Student: What surface does this minibinder cover on its target, the acyl carrier protein from Pseudomonas?

The target is: MSDFLTDESGLEHQVKKVLSDYFSVSWTTIEIHSRLVEDLYVDSVGVVEIVMALNEAFGIDLPEEGVEQWKTVGDICELVNATARSLDRIH

The starting binder is: SRALRRYYRRQIRRFRRAIRILRRRSPRQNRWAIRRLLAFIREQLAILPDSEELQAEEEAAEELLAEAQ

Here is the predicted structure of the unmutated complex.
């Protein structure tokens, strides 16, 4: 149970599901390399909406400075993974 | 135009939903998100300064930010 957040494949799938629900599109059209602005047309409010959805789904609090660096879906996965690992306090 | 009116109606609904969600969660932990939302509302107000709906969303977001202080 606790390891599914550290599995890149499982984490990527969960992130894509959250984004798919938000955009009302098939999760198969969202790829790791999809660009938030250029490919998915995310605006500034969309960033807030995505952050709120991810925080709820993963039980985390994504940090602003990491969110500001987002360009692709892969960047989202990396930040979610890093934030979730920090919360687990694995040393 | 009709497309522009639909666009702003959609933005208003998005702002209302986001404010509702941010108010339910700890506002202090989401101060940066509230600021980002408020900045975007103000960008829309620069385009439509007489929109009473956008003015109401700005006021609601300002109240939420004050609660998050």
């Amino acid at each position: 149970m606790s390891d599914f957040l550290t599995d890149e494949s499982g984490l990527e799938h969960q992130v894509k599901k959250v984004l798919s629900d938000y955009f009302s599109v098939s999760w198969t059209t969202i790829e790791i390399h999809s660009r938030l602005v250029e490919d998915l047309y995310v605006d500034s409010v969309g960033v807030v909406e995505i952050v709120m959805a991810l925080n709820e789904a993963f039980g985390i609090d994504l940090p602003e400075e990491g969110v500001e660096q987002w360009k692709t879906v892969g960047d989202i996965c990396e930040l979610v993974n890093a934030t979730a690992r920090s919360l687990d306090r694995i040393h | 135009s009709r497309a522009l009116r639909r666009y702003y109606r959609r933005q208003i609904r998005r702002f209302r939903r986001a404010i509702r969600i941010l108010r339910r969660r700890s506002p202090r932990q989401n101060r940066w998100a509230i600021r980002r939302l408020l900045a975007f509302i103000r960008e829309q107000l620069a385009i439509l300064p007489d929109s009473e709906e956008l003015q109401a969303e700005e006021e609601a977001a300002e109240e939420l930010l004050a609660e998050a202080q």

Tutor: Two binder helices lie across a hydrophobic strip formed by the target's Val45, Val48, Val51 and Met52, bordered by its acidic Asp43, Glu49, Glu56 and Glu64. All structures and binding changes here are computed rather than measured, reflecting how a prediction model rates each variant's interface.

Student: In the binder, Phe15 rests on target Val45, while Arg36 hydrogen-bonds to target Ser44 and touches Val47 and Val48. What happens with phenylalanine 15 to asparagine and arginine 36 to methionine?

Tutor: Predicted binding is far weaker, so the start remains our working design. The model cannot place this mutant reliably, leaving no new contacts to interpret.

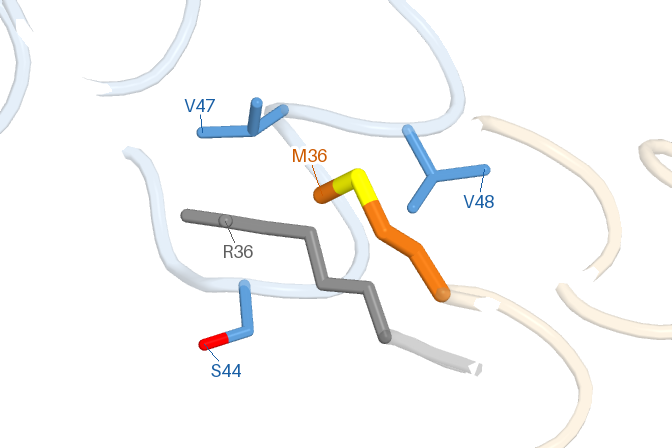
Arginine 36 to methionine, with the old side chain gray, the new one orange, and target Ser44, Val47 and Val48 blue. Dashes in these pictures mark polar contacts in a single prediction; the description keeps to bonds found in a majority of the models.

Student: What about arginine 36 to isoleucine, with alanine 18 to histidine, where the alanine grazes target Met52?

Tutor: It comes out far behind in the prediction, again without a dependable placement. Histidine may crowd the interface, or isoleucine may lack the reach and charge of arginine.

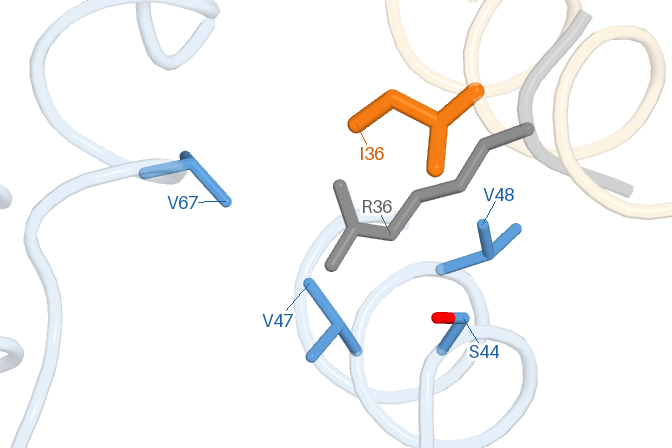
Arginine 36 to isoleucine, beside target Ser44, Val47, Val48 and Val67.

Student: Binder Arg17 has no consistent partner, but Arg25 forms salt bridges with target Glu56 and Asp61. How do arginine 17 to tyrosine and arginine 25 to histidine fare?

Tutor: By the model, this mutant is much less likely to bind. Tyr17 finds no partner either, and His25 touches target Glu56 without either bridge. Binder Arg36 and Leu37 also lose contacts. A shorter, mostly neutral histidine probably suits that acidic edge poorly.

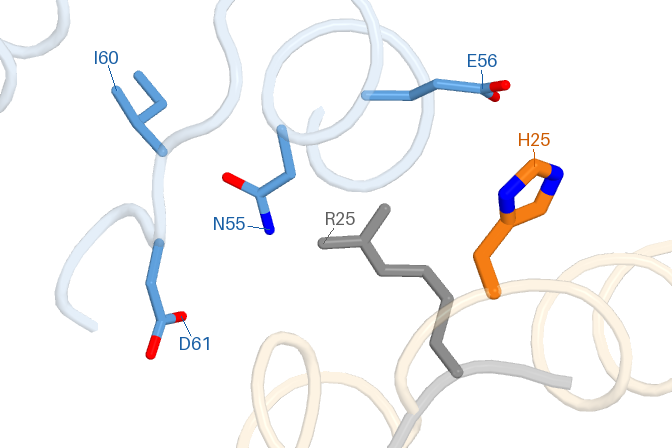
Arginine 25 to histidine, near target Asn55, Glu56 and Asp61.

Student: And isoleucine 21 to serine with phenylalanine 40 to glutamine? The isoleucine sits against target Met52, the phenylalanine against Ser44 and Val45.

Tutor: Predicted binding is weaker. Ser21 hardly reaches target Met52, and Gln40 hydrogen-bonds to target Ser44 but leaves Val45. Binder Arg14 and Arg36 each lose a hydrogen bond too. The new polar contact seems not to repay the lost hydrophobic packing.

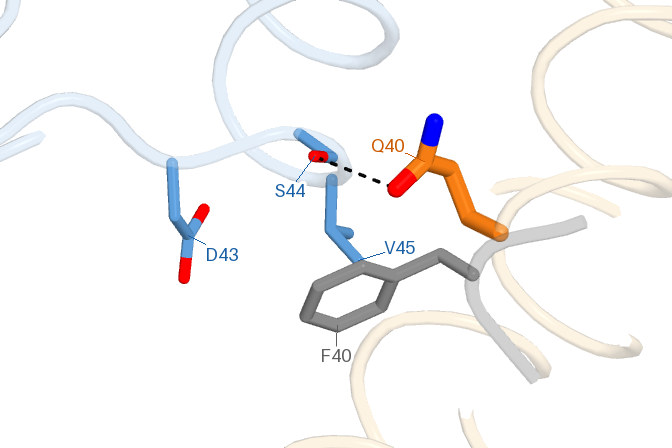
Phenylalanine 40 to glutamine, beside target Asp43, Ser44 and Val45.

Student: What of phenylalanine 15 to isoleucine and isoleucine 21 to valine, at the contacts with target Val45 and Met52?

Tutor: The prediction is about level, and the working design stays. Val21 still meets target Met52, while Ile15 has no lasting contact, and binder Arg14 shifts its packing from target Val45 to Glu49. Apparently the ring at 15 is dispensable, and a smaller hydrophobic residue can serve at 21.

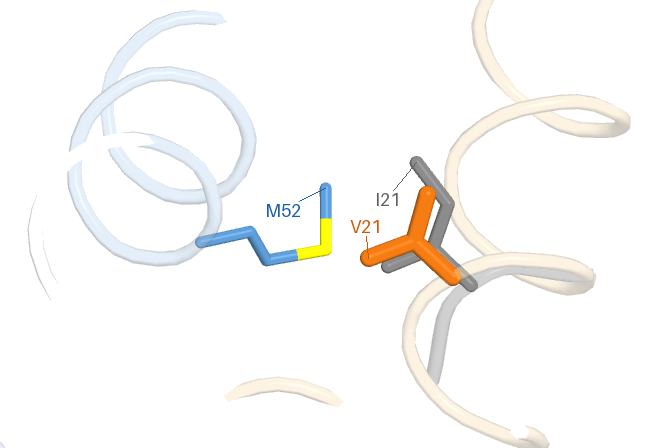
Isoleucine 21 to valine, next to target Met52.

Student: Serine 26 to asparagine and aspartate 50 to glutamate change binder loop residues with no regular target contact. What follows?

Tutor: This mutant comes out ahead in the prediction and becomes the working design, carrying both mutations forward. Neither new residue engages the target consistently, so the contacts do not explain the gain.

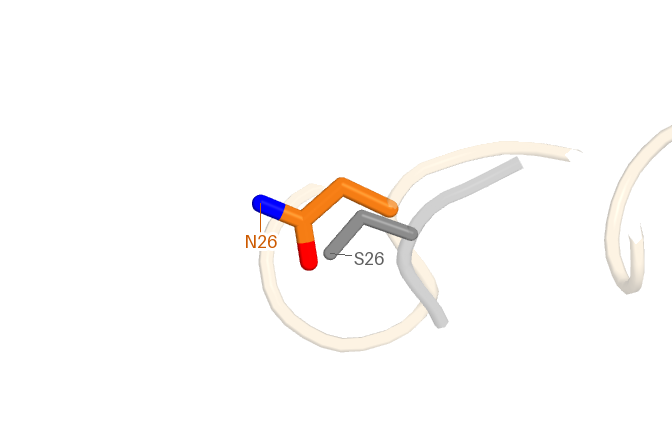
Serine 26 to asparagine, with no target residue near enough to show.

Student: Binder Phe15 and Leu37 both lean on target Val45. What do phenylalanine 15 to leucine and leucine 37 to methionine do?

Tutor: They make binding less likely than for the new working design, by the model. Leu15 only brushes target Val45, and Met37 only brushes Val48. Hydrogen bonds appear elsewhere, to target Asn55 and the backbone of Ile60 and Leu62, but looser packing over the valines may outweigh them.

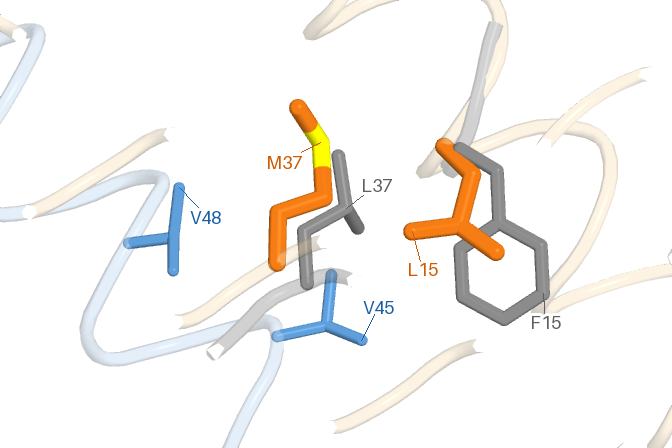
Leucine 37 to methionine and phenylalanine 15 to leucine, by target Val45 and Val48.

Student: Binder Arg14 forms salt bridges with target Asp43 and Glu49 and, like binder Phe15, touches target Val45. How about arginine 14 to glutamine with phenylalanine 15 to methionine?

Tutor: That falls far behind in the prediction. Gln14 keeps the contact with target Val45 but neither bridge, and Met15 scarcely reaches that valine. Losing a positive charge between two carboxylates is a plausible cause, though the mutations are not separated.

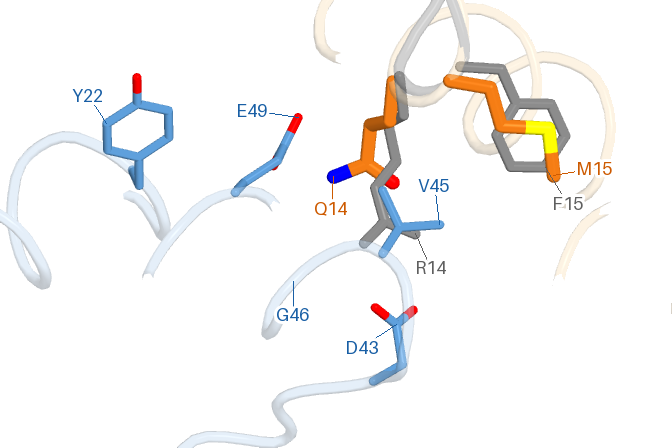
Arginine 14 to glutamine and phenylalanine 15 to methionine, near target Asp43, Val45 and Glu49.

Student: On the binder's second helix, Trp32 lies against target Val51, Glu64 and Val67. Suppose tryptophan 32 to glutamate accompanies isoleucine 21 to arginine, over target Met52?

Tutor: Predicted binding is much weaker. Arg21 still touches target Met52, but Glu32 retains only target Glu64. Trading a broad ring on two valines for an acid beside another acid is probably costly, even though binder Arg36 gains a salt bridge to that glutamate.

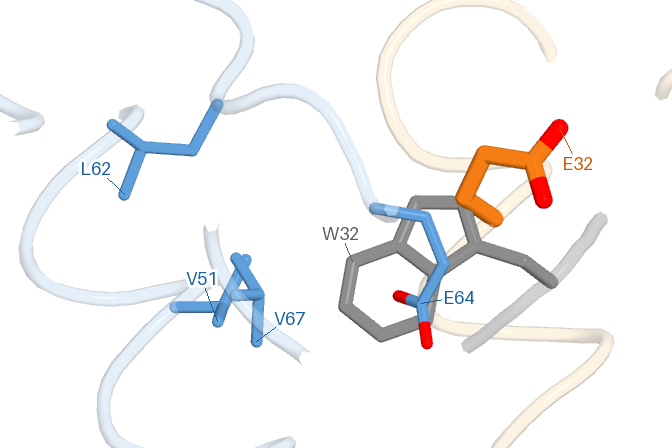
Tryptophan 32 to glutamate, among target Val51, Glu64 and Val67.

Student: Arginine 14 to histidine and arginine 36 to serine alter the partners of target Asp43, Glu49 and Ser44. What is the result?

Tutor: The model finds binding far less likely and offers no trustworthy arrangement. Both replacements shorten the side chain and remove most or all of its charge, presumably a poor match for this acidic surface.

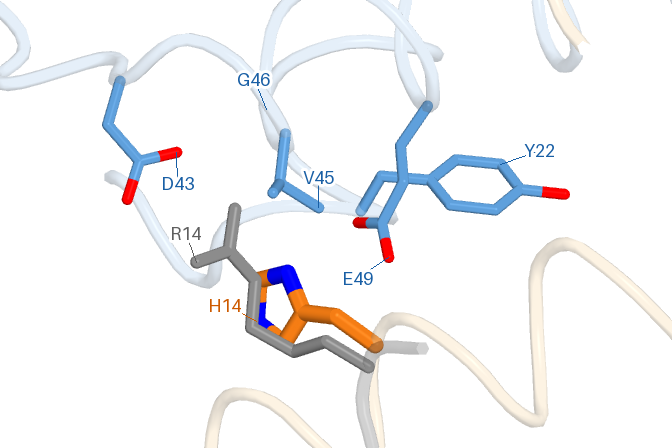
Arginine 14 to histidine, near target Tyr22, Asp43 and Glu49.

Student: And arginine 14 to leucine, at those same salt bridges, with phenylalanine 40 to leucine, over target Ser44 and Val45?

Tutor: The mutant lands far behind in the prediction. The binder shifts position, with Leu40 keeping both neighbors and Leu14 holding none. Leucine cannot pair with acids, so the first helix may have lost an anchor.

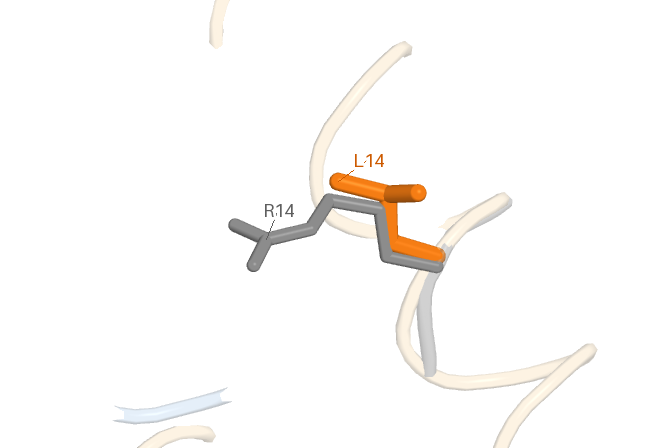
Arginine 14 to leucine, with the old binder overlaid on the new pose and no target residue close enough to draw.

Student: In the working design, Arg25 touches target Asn55 and bridges to Glu56. What if arginine 25 to histidine joins arginine 14 to leucine?

Tutor: Binding is predicted to be far weaker, and no convincing complex emerges. Removing charge pairs at both ends of the covered strip could explain that.

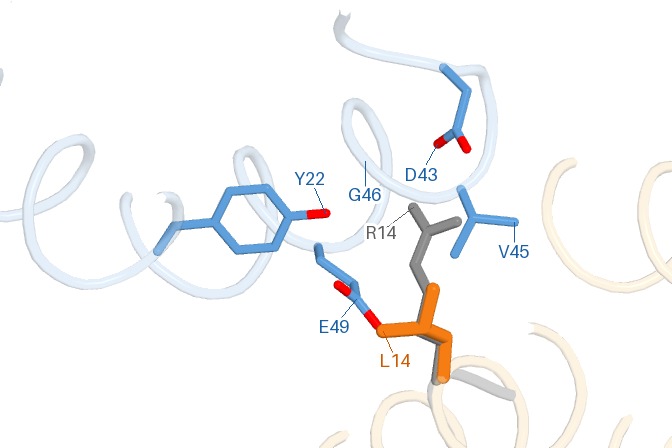
Arginine 14 to leucine, beside target Asp43, Val45 and Glu49.

Student: Consider tryptophan 32 to phenylalanine, over target Val51, Glu64 and Val67, with arginine 36 to alanine, over target Ser44, Val47 and Val48.

Tutor: That pair is much less likely to bind, by the model. Phe32 keeps the same neighbors, whereas Ala36 just skims target Val48. Binder Ala33 and Leu37 lose their valine contacts, although Arg35 gains a bridge to target Glu64. Both smaller side chains may leave the strip less well covered.

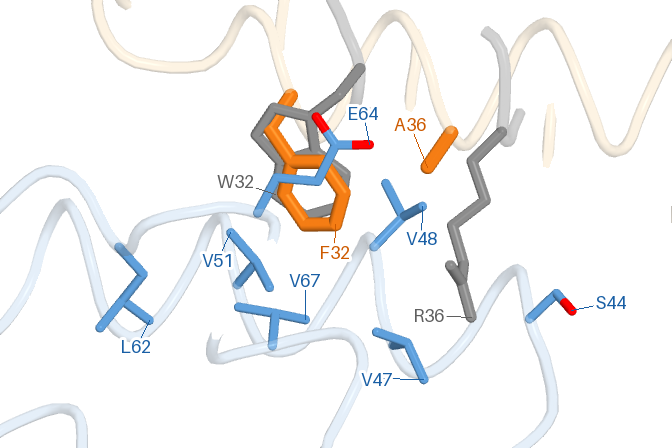
Tryptophan 32 to phenylalanine and arginine 36 to alanine, with target Ser44, Val48, Val51 and Val67.

Student: What about tryptophan 32 to phenylalanine with glutamine 11 to glutamate? The glutamine lightly touches target Asp43.

Tutor: The prediction puts it far behind. Phe32 again keeps its neighbors, but Glu11 brings negative charge close to target Asp43. Repulsion is a likely contributor, and the smaller ring may also matter, since both mutants carrying it fall well back.

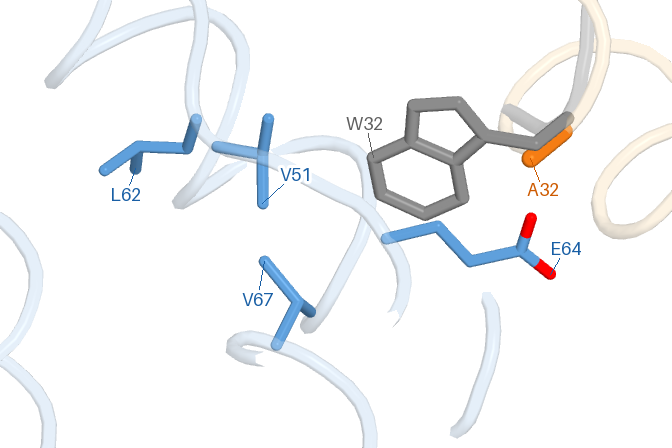
Tryptophan 32 to alanine, overlaid on the earlier design's pose, with target Val51, Glu64 and Val67.

Student: Just before that pair in the series comes tryptophan 32 to alanine with arginine 14 to leucine, changing the ring on target Val51 and Val67 and the bridges to Asp43 and Glu49. How does it compare?

Tutor: Its predicted binding is also far weaker than the working design's. Unlike the phenylalanine mutant, it has no reliable placement, perhaps because ring packing and charge pairing disappear together.

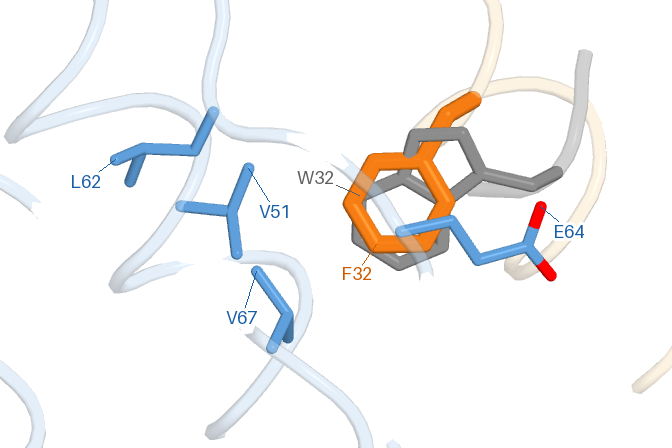
Tryptophan 32 to phenylalanine, among target Val51, Leu62, Glu64 and Val67.

Student: Binder Leu37 rests on target Val45, while Leu65, in the binder's third helix, has no stable target contact. What do leucine 37 to isoleucine and leucine 65 to tryptophan give?

Tutor: Predicted binding is stronger, and both mutations enter the working design. Ile37 now sits on target Val48, and Trp65 stays unengaged. Binder Asn30 gains a hydrogen bond to target Asn55, and binder Trp32 reaches target Pro63 and hydrogen-bonds to the Leu62 backbone. Binder Phe15 and Ala33 lose their valine contacts, and Arg36 its hydrogen bond to target Ser44. Isoleucine's branching may seat the helix better, but either mutation could be responsible, and the contacts gained elsewhere also occur in mutants that fall behind.

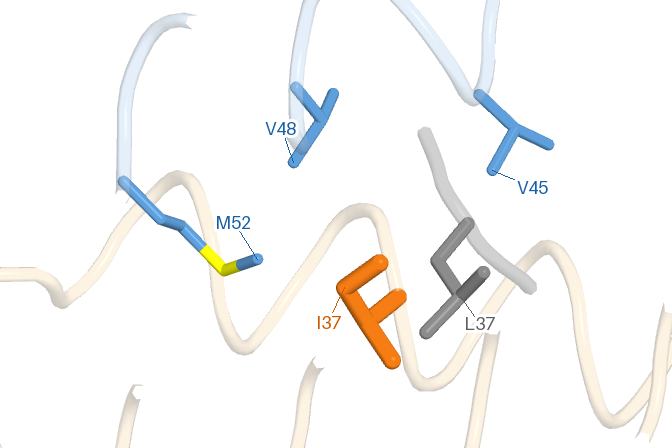
Leucine 37 to isoleucine, near target Val45, Val48 and Met52.

Student: Which design is best overall?

Tutor: The one combining serine 26 to asparagine, leucine 37 to isoleucine, aspartate 50 to glutamate and leucine 65 to tryptophan. It comes out far ahead of the start in the prediction, with a confidently modelled interface.

Its sequence is: SRALRRYYRRQIRRFRRAIRILRRRNPRQNRWAIRRILAFIREQLAILPESEELQAEEEAAEELWAEAQ

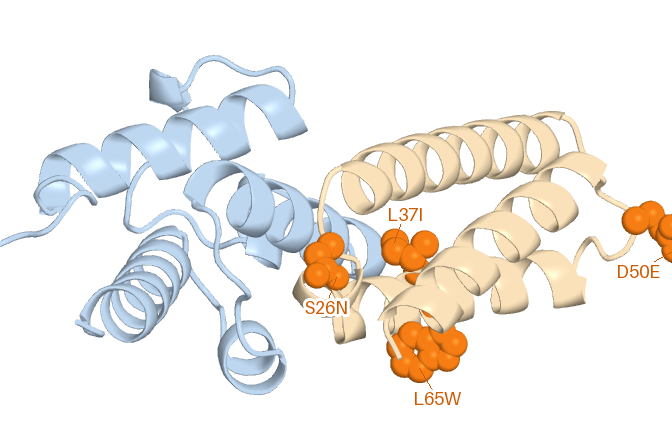
The final complex, with the target pale blue, the binder pale orange, and side chains that differ from the start as orange spheres.

Student: So what does this target want from a binder?

Tutor: The predictions favor a hydrophobic center ringed by positive charge. In the center, binder Trp32 covers target Val51 and Val67, binder Ile37 and Phe40 cover target Val48, with the ring also on Val45, and binder Ala18, Ile21, Leu22 and Ala33 surround target Met52. Around the rim, long cationic side chains are favored: binder Arg14 pairs with target Asp43 and Glu49, binder Arg24 and Arg25 meet target Glu56, and binder Arg35 and Arg36 pair with target Glu64, the latter also with Glu68.

Because mutations come in pairs, individual roles remain inferences. Still, every mutant changing binder Arg14, Arg25, Trp32 or Arg36 falls far behind, while positions 15 and 21 tolerate some hydrophobic swaps. The predictions favor keeping those arginines and the tryptophan, and avoiding polar replacements over the hydrophobic strip or acids near target Asp43 and Glu64.